# Editing a nanobody against a Cyanophyceae transposase

The target is a transposase from Cyanophyceae, possibly a single domain of it: MSEATLSISITELIPMLTAIAERNWEKFKEVEKQFVTKHGVEAWEEFFAFRLKPALDKDSDRWLLIQWCSQGIKSIKTVA

The starting nanobody, numbered sequentially along the chain: EVQLVESGGGLVQPGGSLRLSCAASGFTFSRFYMSWVRQAPGKGLEWVATINLDGSTTDYVDSVKGRFTISRDNAKKSLYLQMNSLRAEDTAVYYCARLGRAEKPEEYRGQGTLVTVSS

The two are predicted to dock like this:
């Protein structure tokens, strides 16, 4: 893993953990948007799965799941 | 392209059990929250259950708690719903859904599998 990759991970992880600790869904969405704009969707999927999710305590993990349930169900679309 | 294919539905008596399956392809399954949603005849979509990336956290609508269990097998790219103690009000088309990102919360669902709970 390059030094640039490590720096990106630290830079992005702290603001997301901060938003989650504050239970601030709008801040979390903004930080995610910035990450995706800068690094792309595929990088976000990998970062979320391997860096952010493992860093969460149980209460934060559950809070995120509840936020996803509340938002995602309103937007369900049929796939082709 | 994203594909979600539900199976395992059928006709069952009240008190019975069914296990639904969902085969996923066209995306990295292990990186997404997954849900089961259902639509009863003439009704809108109702959320049933959600599971996180590794299955460590789940949540359910109150009406199915204690009766339904959501699970996933990331190696097989499959999502499951074990339904026990079925009731007539559980009759619906059940859909497997992939949840979107927080900023883009659009979900995708398959064509569904019909569960009919009747005497």
């Amino acid at each position: 893993m390059s030094e640039a990759t490590l720096s990106i991970s630290i830079t992005e992880l702290i603001p997301m953990l901060t938003a989650i600790a504050e239970r601030n869904w709008e801040k979390f969405k903004e930080v995610e948007k910035q990450f995706v704009t800068k690094h792309g969707v595929e990088a976000w999927e990998e970062f979320f799965a391997f860096r952010l999710k493992p860093a969460l305590d149980k209460d934060s993990d559950r809070w995120l799941l509840i936020q996803w349930c509340s938002q995602g169900i309103k937007s369900i679309k049929t796939v082709a | 392209e994203v594909q979600l294919v539900e199976s395992g539905g059928g006709l069952v008596q009240p008190g019975g059990s069914l296990r639904l399956s969902c085969a996923a392809s066209g995306f990295t399954f292990s990186r997404f929250y997954m849900s089961w949603v259902r639509q009863a005849p003439g009704k809108g979509l109702e959320w049933v259950a959600t599971i996180n990336l590794d299955g460590s956290t789940t949540d359910y609508v109150d009406s199915v708690k204690g009766r339904f269990t959501i699970s996933r097998d990331n190696a097989k790219k499959s999502l499951y719903l074990q339904m026990n103690s079925l009731r007539a009000e559980d009759t619906a088309v059940y859909y497997c859904a992939r949840l979107g990102r927080a900023e883009k919360p659009e979900e995708y669902r398959g064509q569904g599998t019909l569960v009919t709970v009747s005497s």

All structures and binding effects here are model predictions, and experiments might show something different.

## CDR1 and CDR3 contacts

The first design, R31E in CDR1, is predicted to bind more weakly than the start. The nanobody's Arg31 lies against the target's Glu45 and Glu46, and with glutamate in its place the complex has no reliable pose. Repulsion from this acidic patch is the likely cause, and the starting sequence remains the current lead.

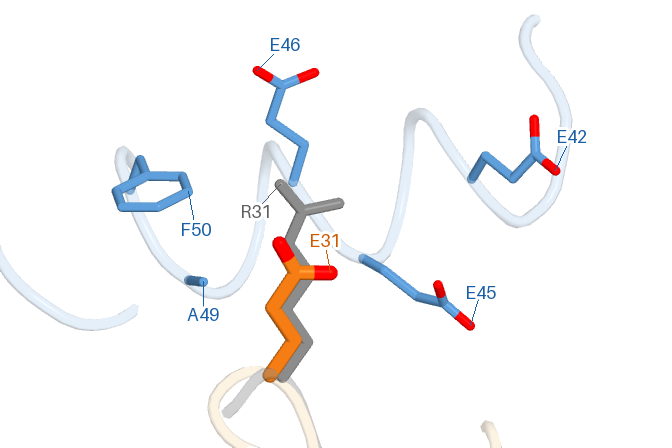
R31E, with the old side chain in gray, the new one in orange, and target residues Glu42, Glu45, Glu46, Ala49 and Phe50 in blue. In every panel, a dashed line is a polar contact in that particular model; the discussion ignores those that don't recur across predictions.

A102M, in CDR3, ranks lower. The binder's Ala102 nestles against target Trp25 and Phe28 while its backbone hydrogen-bonds to Glu32. The methionine variant cannot be placed with confidence, which suggests there is little room for a longer side chain.

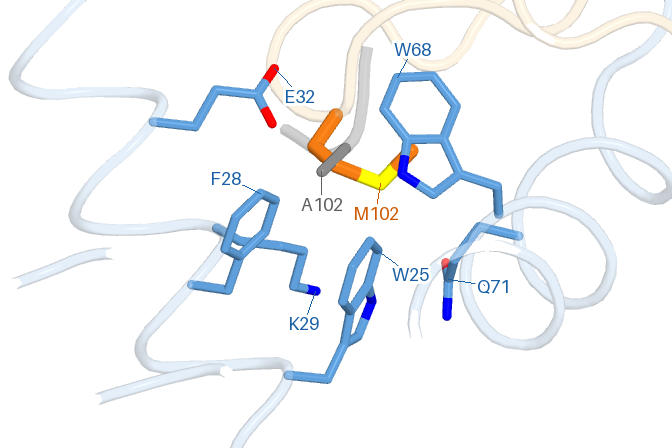
A102M among target Trp25, Phe28, Glu32 and Trp68.

With Y108A, predicted binding is weaker. Tyr108, at the end of CDR3, rests on the target's Val79, whereas alanine finds no lasting partner. The binder's Pro105 gains a backbone hydrogen bond to target Ser75, but this apparently does not make up for the lost nonpolar contact.

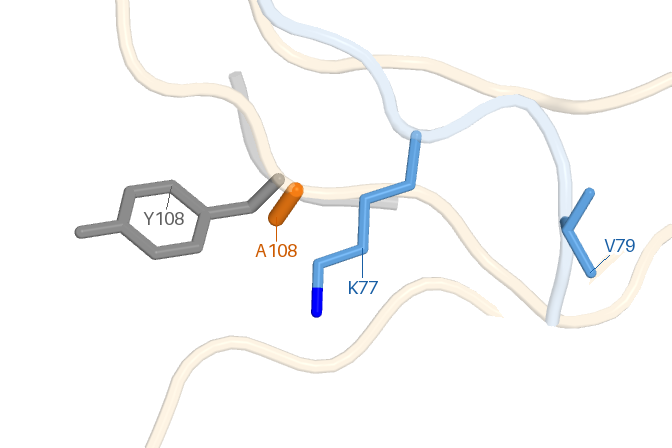
Y108A beside target Lys77 and Val79.

The design combining R31N and L99N is expected to be a weaker binder. Its Asn31 touches target Ala49 instead of Glu45 and Glu46. Its Asn99 still meets target Trp68, as the leucine did, but the adjacent Gly100 loses its backbone hydrogen bond to that tryptophan. New contacts, including a hydrogen bond from binder Tyr33 to target Asp61, seem insufficient to compensate. Either edit could be responsible.

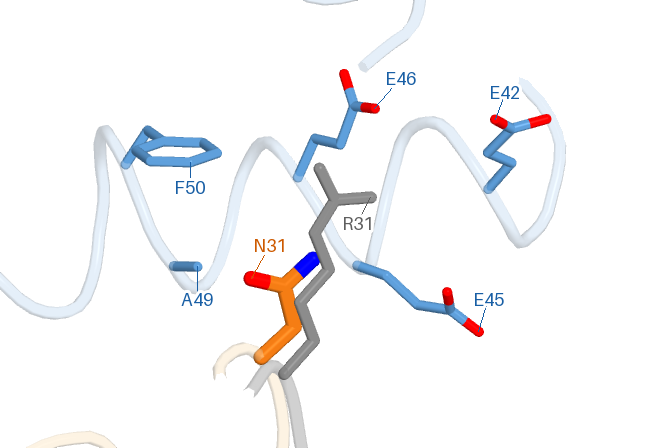
R31N near target Glu45, Glu46, Ala49 and Phe50.

## CDR2 and the helix facing it

N52L is predicted to bind more weakly. The nanobody's Asn52 hydrogen-bonds to target Asp61, and the leucine variant has no dependable binding pose. Leucine cannot donate that side-chain bond, so it probably leaves the carboxylate facing hydrocarbon where it had a polar partner.

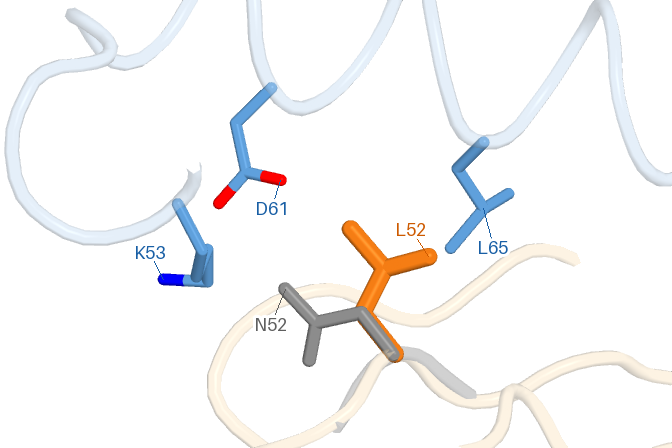
N52L laid onto the earlier design's pose, with target Lys53, Asp61 and Leu65.

D59V ranks higher and becomes the current lead. The binder's Asp59 forms a salt bridge with target Arg62; valine gives that up and settles against Leu65 and Ile66 on the same helix. Elsewhere, binder Arg31 gains a salt bridge to target Glu46, and binder Arg101 reaches target Val41. Charged groups pay to shed water when they pair, so covering a hydrophobic patch may well be worth more here than the original bridge.

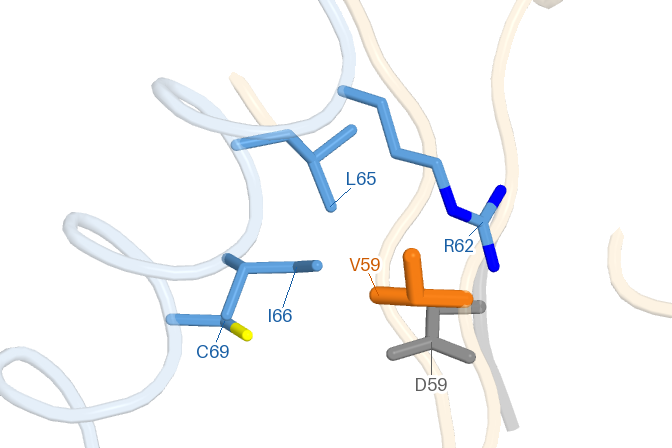
D59V facing target Arg62, Leu65, Ile66 and Cys69.

## Along CDR3 and across to CDR1

Adding E106I and Y108P to the D59V lead makes predicted binding far weaker. In the lead, Glu106 forms a salt bridge with target Lys77 and Tyr108 leans on target Val79; the variant's placement is uncertain. Isoleucine removes the charge, while proline removes the aromatic ring and constrains the backbone. Any of these could matter, and this design cannot separate them.

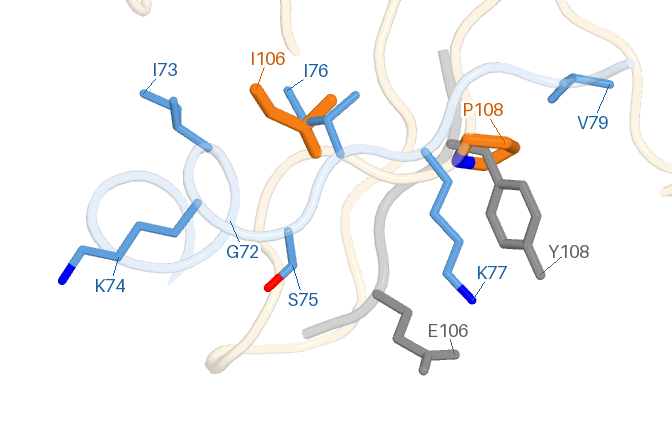
E106I and Y108P laid onto the earlier design's pose, near target Ser75, Ile76, Lys77 and Val79.

E103D ranks lower than the current lead. Like the glutamate, the binder's Asp103 contacts target Lys33 and makes a backbone hydrogen bond to Glu32, but the shorter side chain puts its negative charge close to Glu32 itself. The salt bridges from binder Arg101 to Glu32 and from binder Arg31 to target Glu46 also disappear. Local repulsion plausibly unsettles the loop.

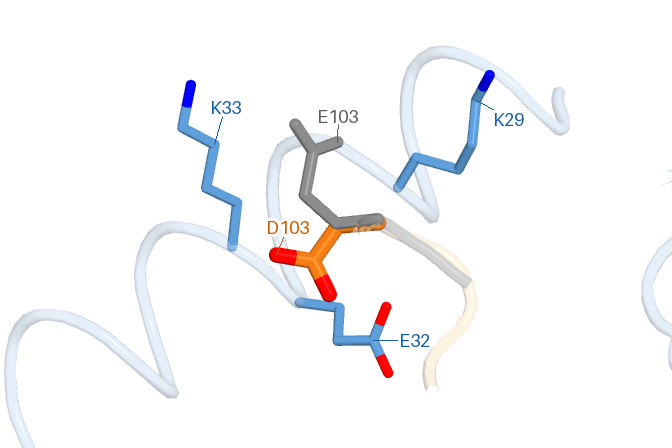
E103D next to target Lys29, Glu32 and Lys33.

R31L is expected to be a weaker binder. The current lead's Arg31 lies along target Glu45, Glu46 and Ala49, with a salt bridge to Glu46. Leucine keeps Glu45 and Ala49 and adds Phe50, but loses Glu46 altogether. The new hydrophobic contact does not seem to cover that loss.

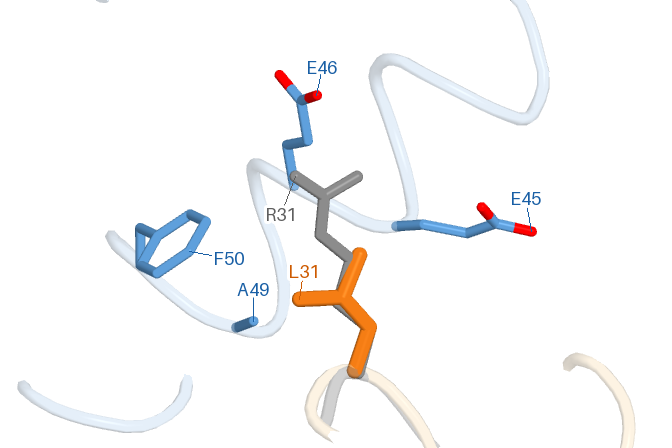
R31L against target Glu45, Glu46, Ala49 and Phe50.

For A102W, predicted binding is weaker. In the current lead, Ala102 fits among target Trp25, Phe28 and Trp68, its backbone bonded to Glu32 and Gln71. Tryptophan touches only target Trp25 and Lys29, and those hydrogen bonds are gone. Taken with A102M, this suggests that a small side chain lets the loop approach closely enough for its backbone to engage.

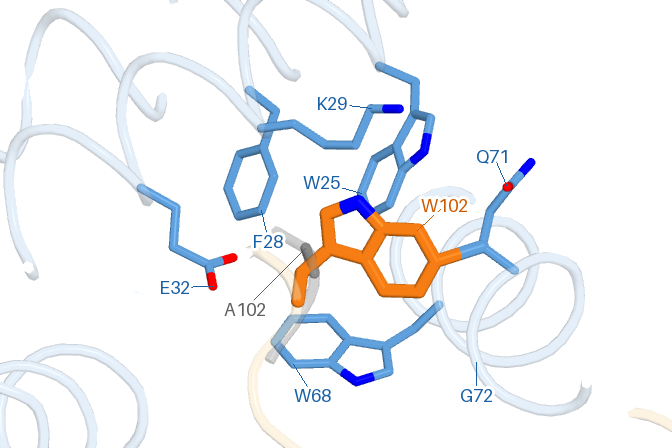
A102W with target Trp25, Phe28, Lys29, Glu32, Trp68 and Gln71.

The P105R design ranks lower. The binder's Pro105 sits against target Gln71 and Ser75, whereas arginine only grazes target Trp68, and binder Arg101 loses its salt bridge to target Glu32. Proline's rigid ring may help shape CDR3 as well as supplying contact.

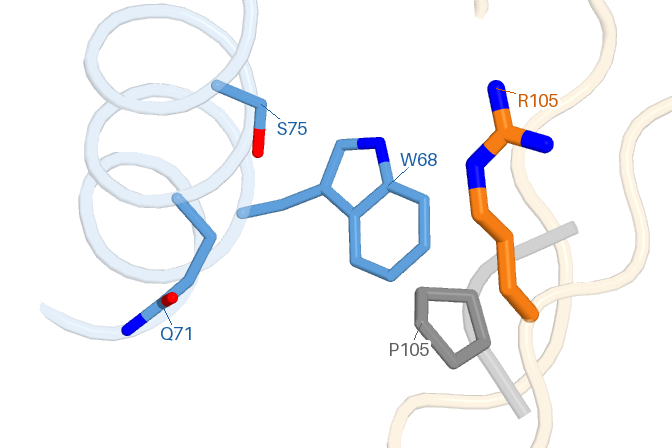
P105R near target Trp68, Gln71 and Ser75.

Y33D, in CDR1, leaves predicted binding about the same and is not carried forward. The binder's Tyr33 contacts target Phe48, Leu65 and Trp68. Aspartate loses Trp68 and gains a salt bridge to target Lys53, though it also comes near the like-charged Asp61. Nearby, binder Arg31 shifts its packing from target Glu45 and Glu46 to Phe50. The gains and losses may roughly cancel.

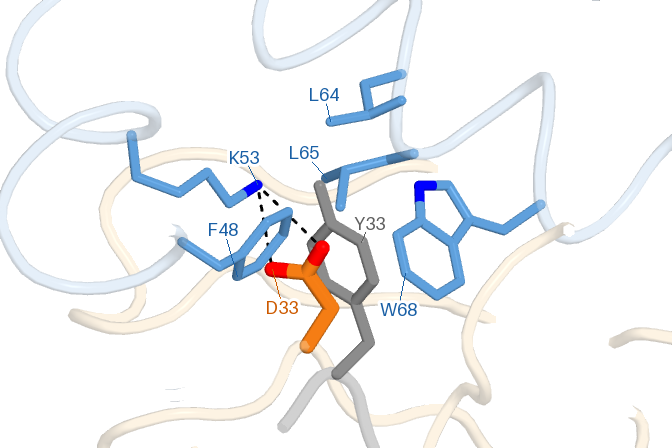
Y33D among target Phe48, Lys53, Leu65 and Trp68.

G100R is predicted to bind more weakly. The binder's Gly100 hydrogen-bonds through its backbone to target Trp68; arginine instead reaches target Val41 and forms a salt bridge with Glu45. The neighbouring binder Arg101 takes over the bond to Trp68 but loses its contact with target Trp44. The loop appears to rearrange, at a cost greater than the new bridge repays.

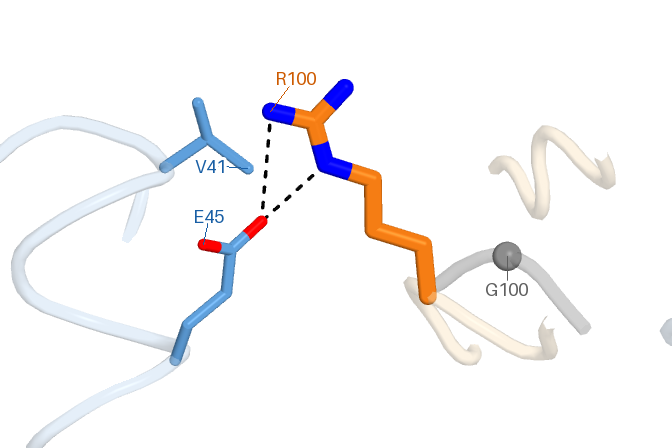
G100R beside target Val41 and Glu45.

Together, Y33F and D54T rank lower. The binder's Phe33 retains the tyrosine's contacts with target Phe48, Leu65 and Trp68, while Thr54 in CDR2 only brushes target Lys53, where aspartate made a salt bridge. Binder Arg31 also loses its bridge to target Glu46. The missing charge at position 54 is a tempting explanation, but a role for the tyrosine hydroxyl cannot be excluded.

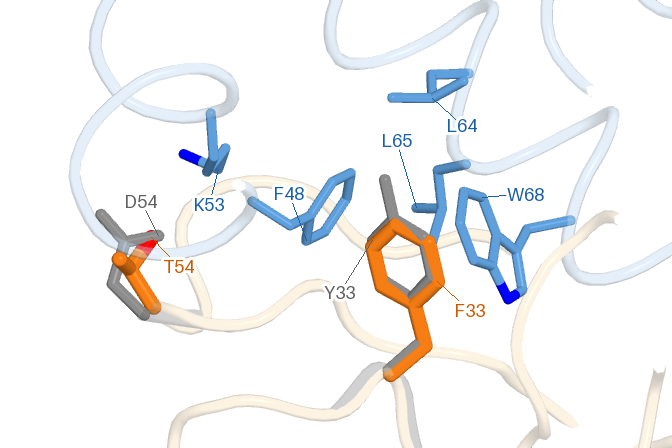
Y33F and D54T with target Phe48, Lys53, Leu65 and Trp68.

The design with R101G and E103G is expected to be a far weaker binder. The current lead's Arg101 stretches over target Val36, Val41 and Trp44 and pairs with Glu32. Its Glu103 touches target Lys33 and bonds to Glu32 through the backbone. With glycine at both positions, no convincing pose emerges. The edits probably strip away contact surface and loosen the loop, although their separate shares are unknown.

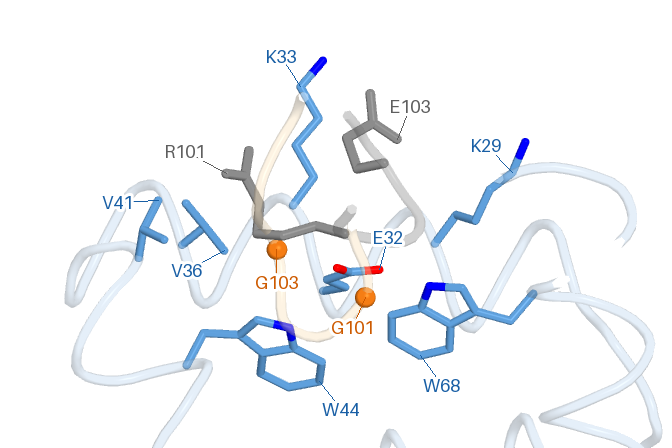
R101G and E103G facing target Glu32, Lys33, Val36, Val41 and Trp44.

R31Y is predicted to bind more tightly, and it joins D59V in the current lead. Tyrosine gives up the arginine's salt bridge but keeps contact with target Glu45, Glu46 and Ala49 and extends to Phe50. Framework Leu45 also picks up target Ile76. A positive charge is evidently not required at position 31. Since leucine there reaches Phe50 but loses Glu46, the ring's advantage may be that it spans the whole patch.

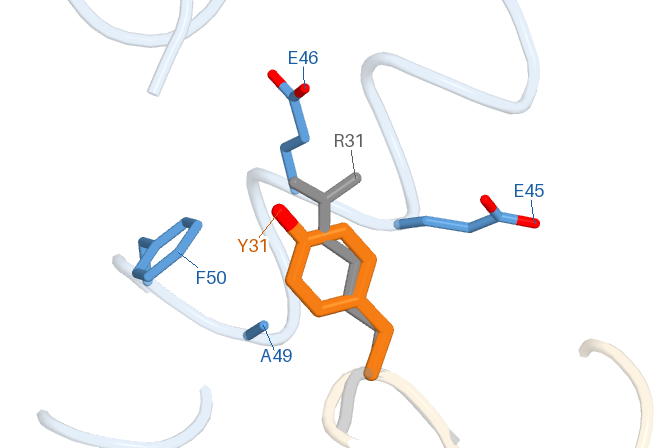
R31Y against target Glu45, Glu46, Ala49 and Phe50.

## Polar edges and the hydrophobic centre

With T58W and E103S added, predicted binding is stronger, and both edits pass into the current lead. The binder's Trp58 makes the same backbone hydrogen bond to target Arg62 as threonine, with no new contact for its ring. Its Ser103 keeps the glutamate's contact with target Lys33 and backbone bond to Glu32, adding a side-chain hydrogen bond to Glu32 and a contact with Lys29.

Replacing an acid with a neutral donor beside Glu32 makes chemical sense, particularly after E103D. CDR2 adjusts too, however: Thr57 now hydrogen-bonds to target Arg62, and Val59 lets go of target Ile66. Neither edit can be credited alone.

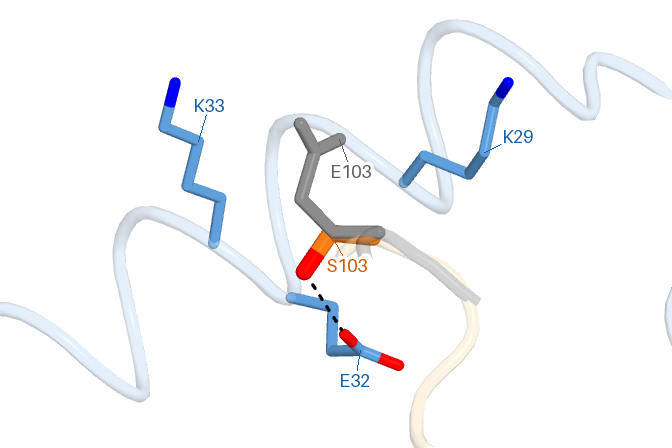
E103S next to target Lys29, Glu32 and Lys33.

Y33I ranks lower than this lead. Isoleucine meets the same target residues as tyrosine, namely Phe48, Leu65 and Trp68, so those contacts do not explain the result. CDR2 shifts, with Thr50 leaving target Leu65 and Thr57 trading its hydrogen bond to target Arg62 for simple contact. The branched side chain may be disturbing its neighbours.

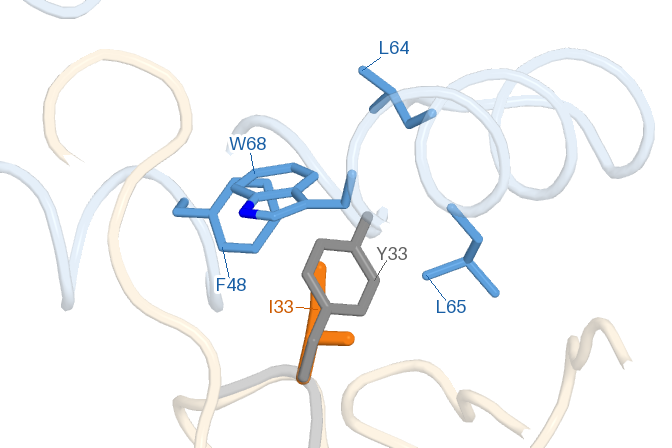
Y33I among target Phe48, Leu64, Leu65 and Trp68.

## The whole interface

The best design carries R31Y, T58W, D59V and E103S. Its interface is modelled with confidence, and it is predicted to bind far more tightly than the start.

Its sequence is: EVQLVESGGGLVQPGGSLRLSCAASGFTFSYFYMSWVRQAPGKGLEWVATINLDGSTWVYVDSVKGRFTISRDNAKKSLYLQMNSLRAEDTAVYYCARLGRASKPEEYRGQGTLVTVSS

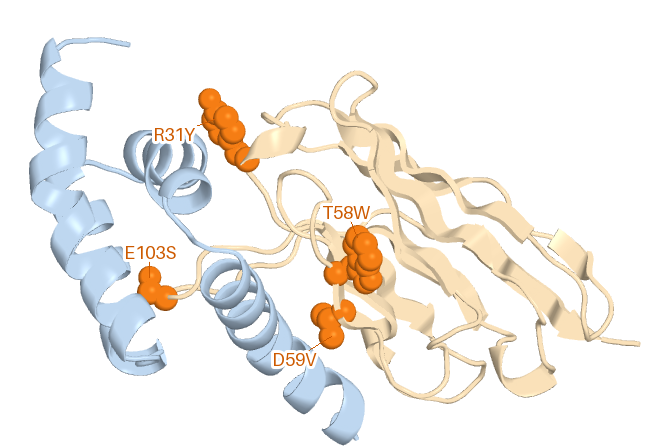
The final complex, with the target in pale blue, the binder in pale orange, and side chains that differ from the start as orange spheres.

The predictions favor a binder that covers the hydrophobic faces of the target's helices while satisfying the charged residues around them. In CDR1, that means tyrosine at position 31, broad enough to span target Glu45, Glu46, Ala49 and Phe50. Binder Tyr33 suits the patch formed by target Phe48, Leu65 and Trp68, although aspartate does about as well with different contacts. In CDR2, they favor valine at 59 against target Leu65, a hydrogen-bonding Asn52 for target Asp61, and probably an acid at 54 for target Lys53.

In CDR3, the favored arrangement keeps Gly100 and Ala102 small, with their backbones bonded to target Trp68 and Glu32 respectively. Between them, Arg101 offers a long chain to target Val36 and Trp44 and a charge to Glu32. A small neutral donor appears to suit position 103, though serine is only tested alongside T58W. Pro105 and Tyr108 are worth retaining because replacing either weakens predicted binding in earlier leads, even though neither is among the final design's contacts.

The predictions argue against an acid at binder position 31, aspartate at 103, isoleucine at 33, bulk at 100 or 102, and paired edits that strip CDR3 of its charged side chains. They also give no reason to pursue salt bridges for their own sake: D59V and R31Y each trade one for packing and rank higher, while G100R gains one and ranks lower.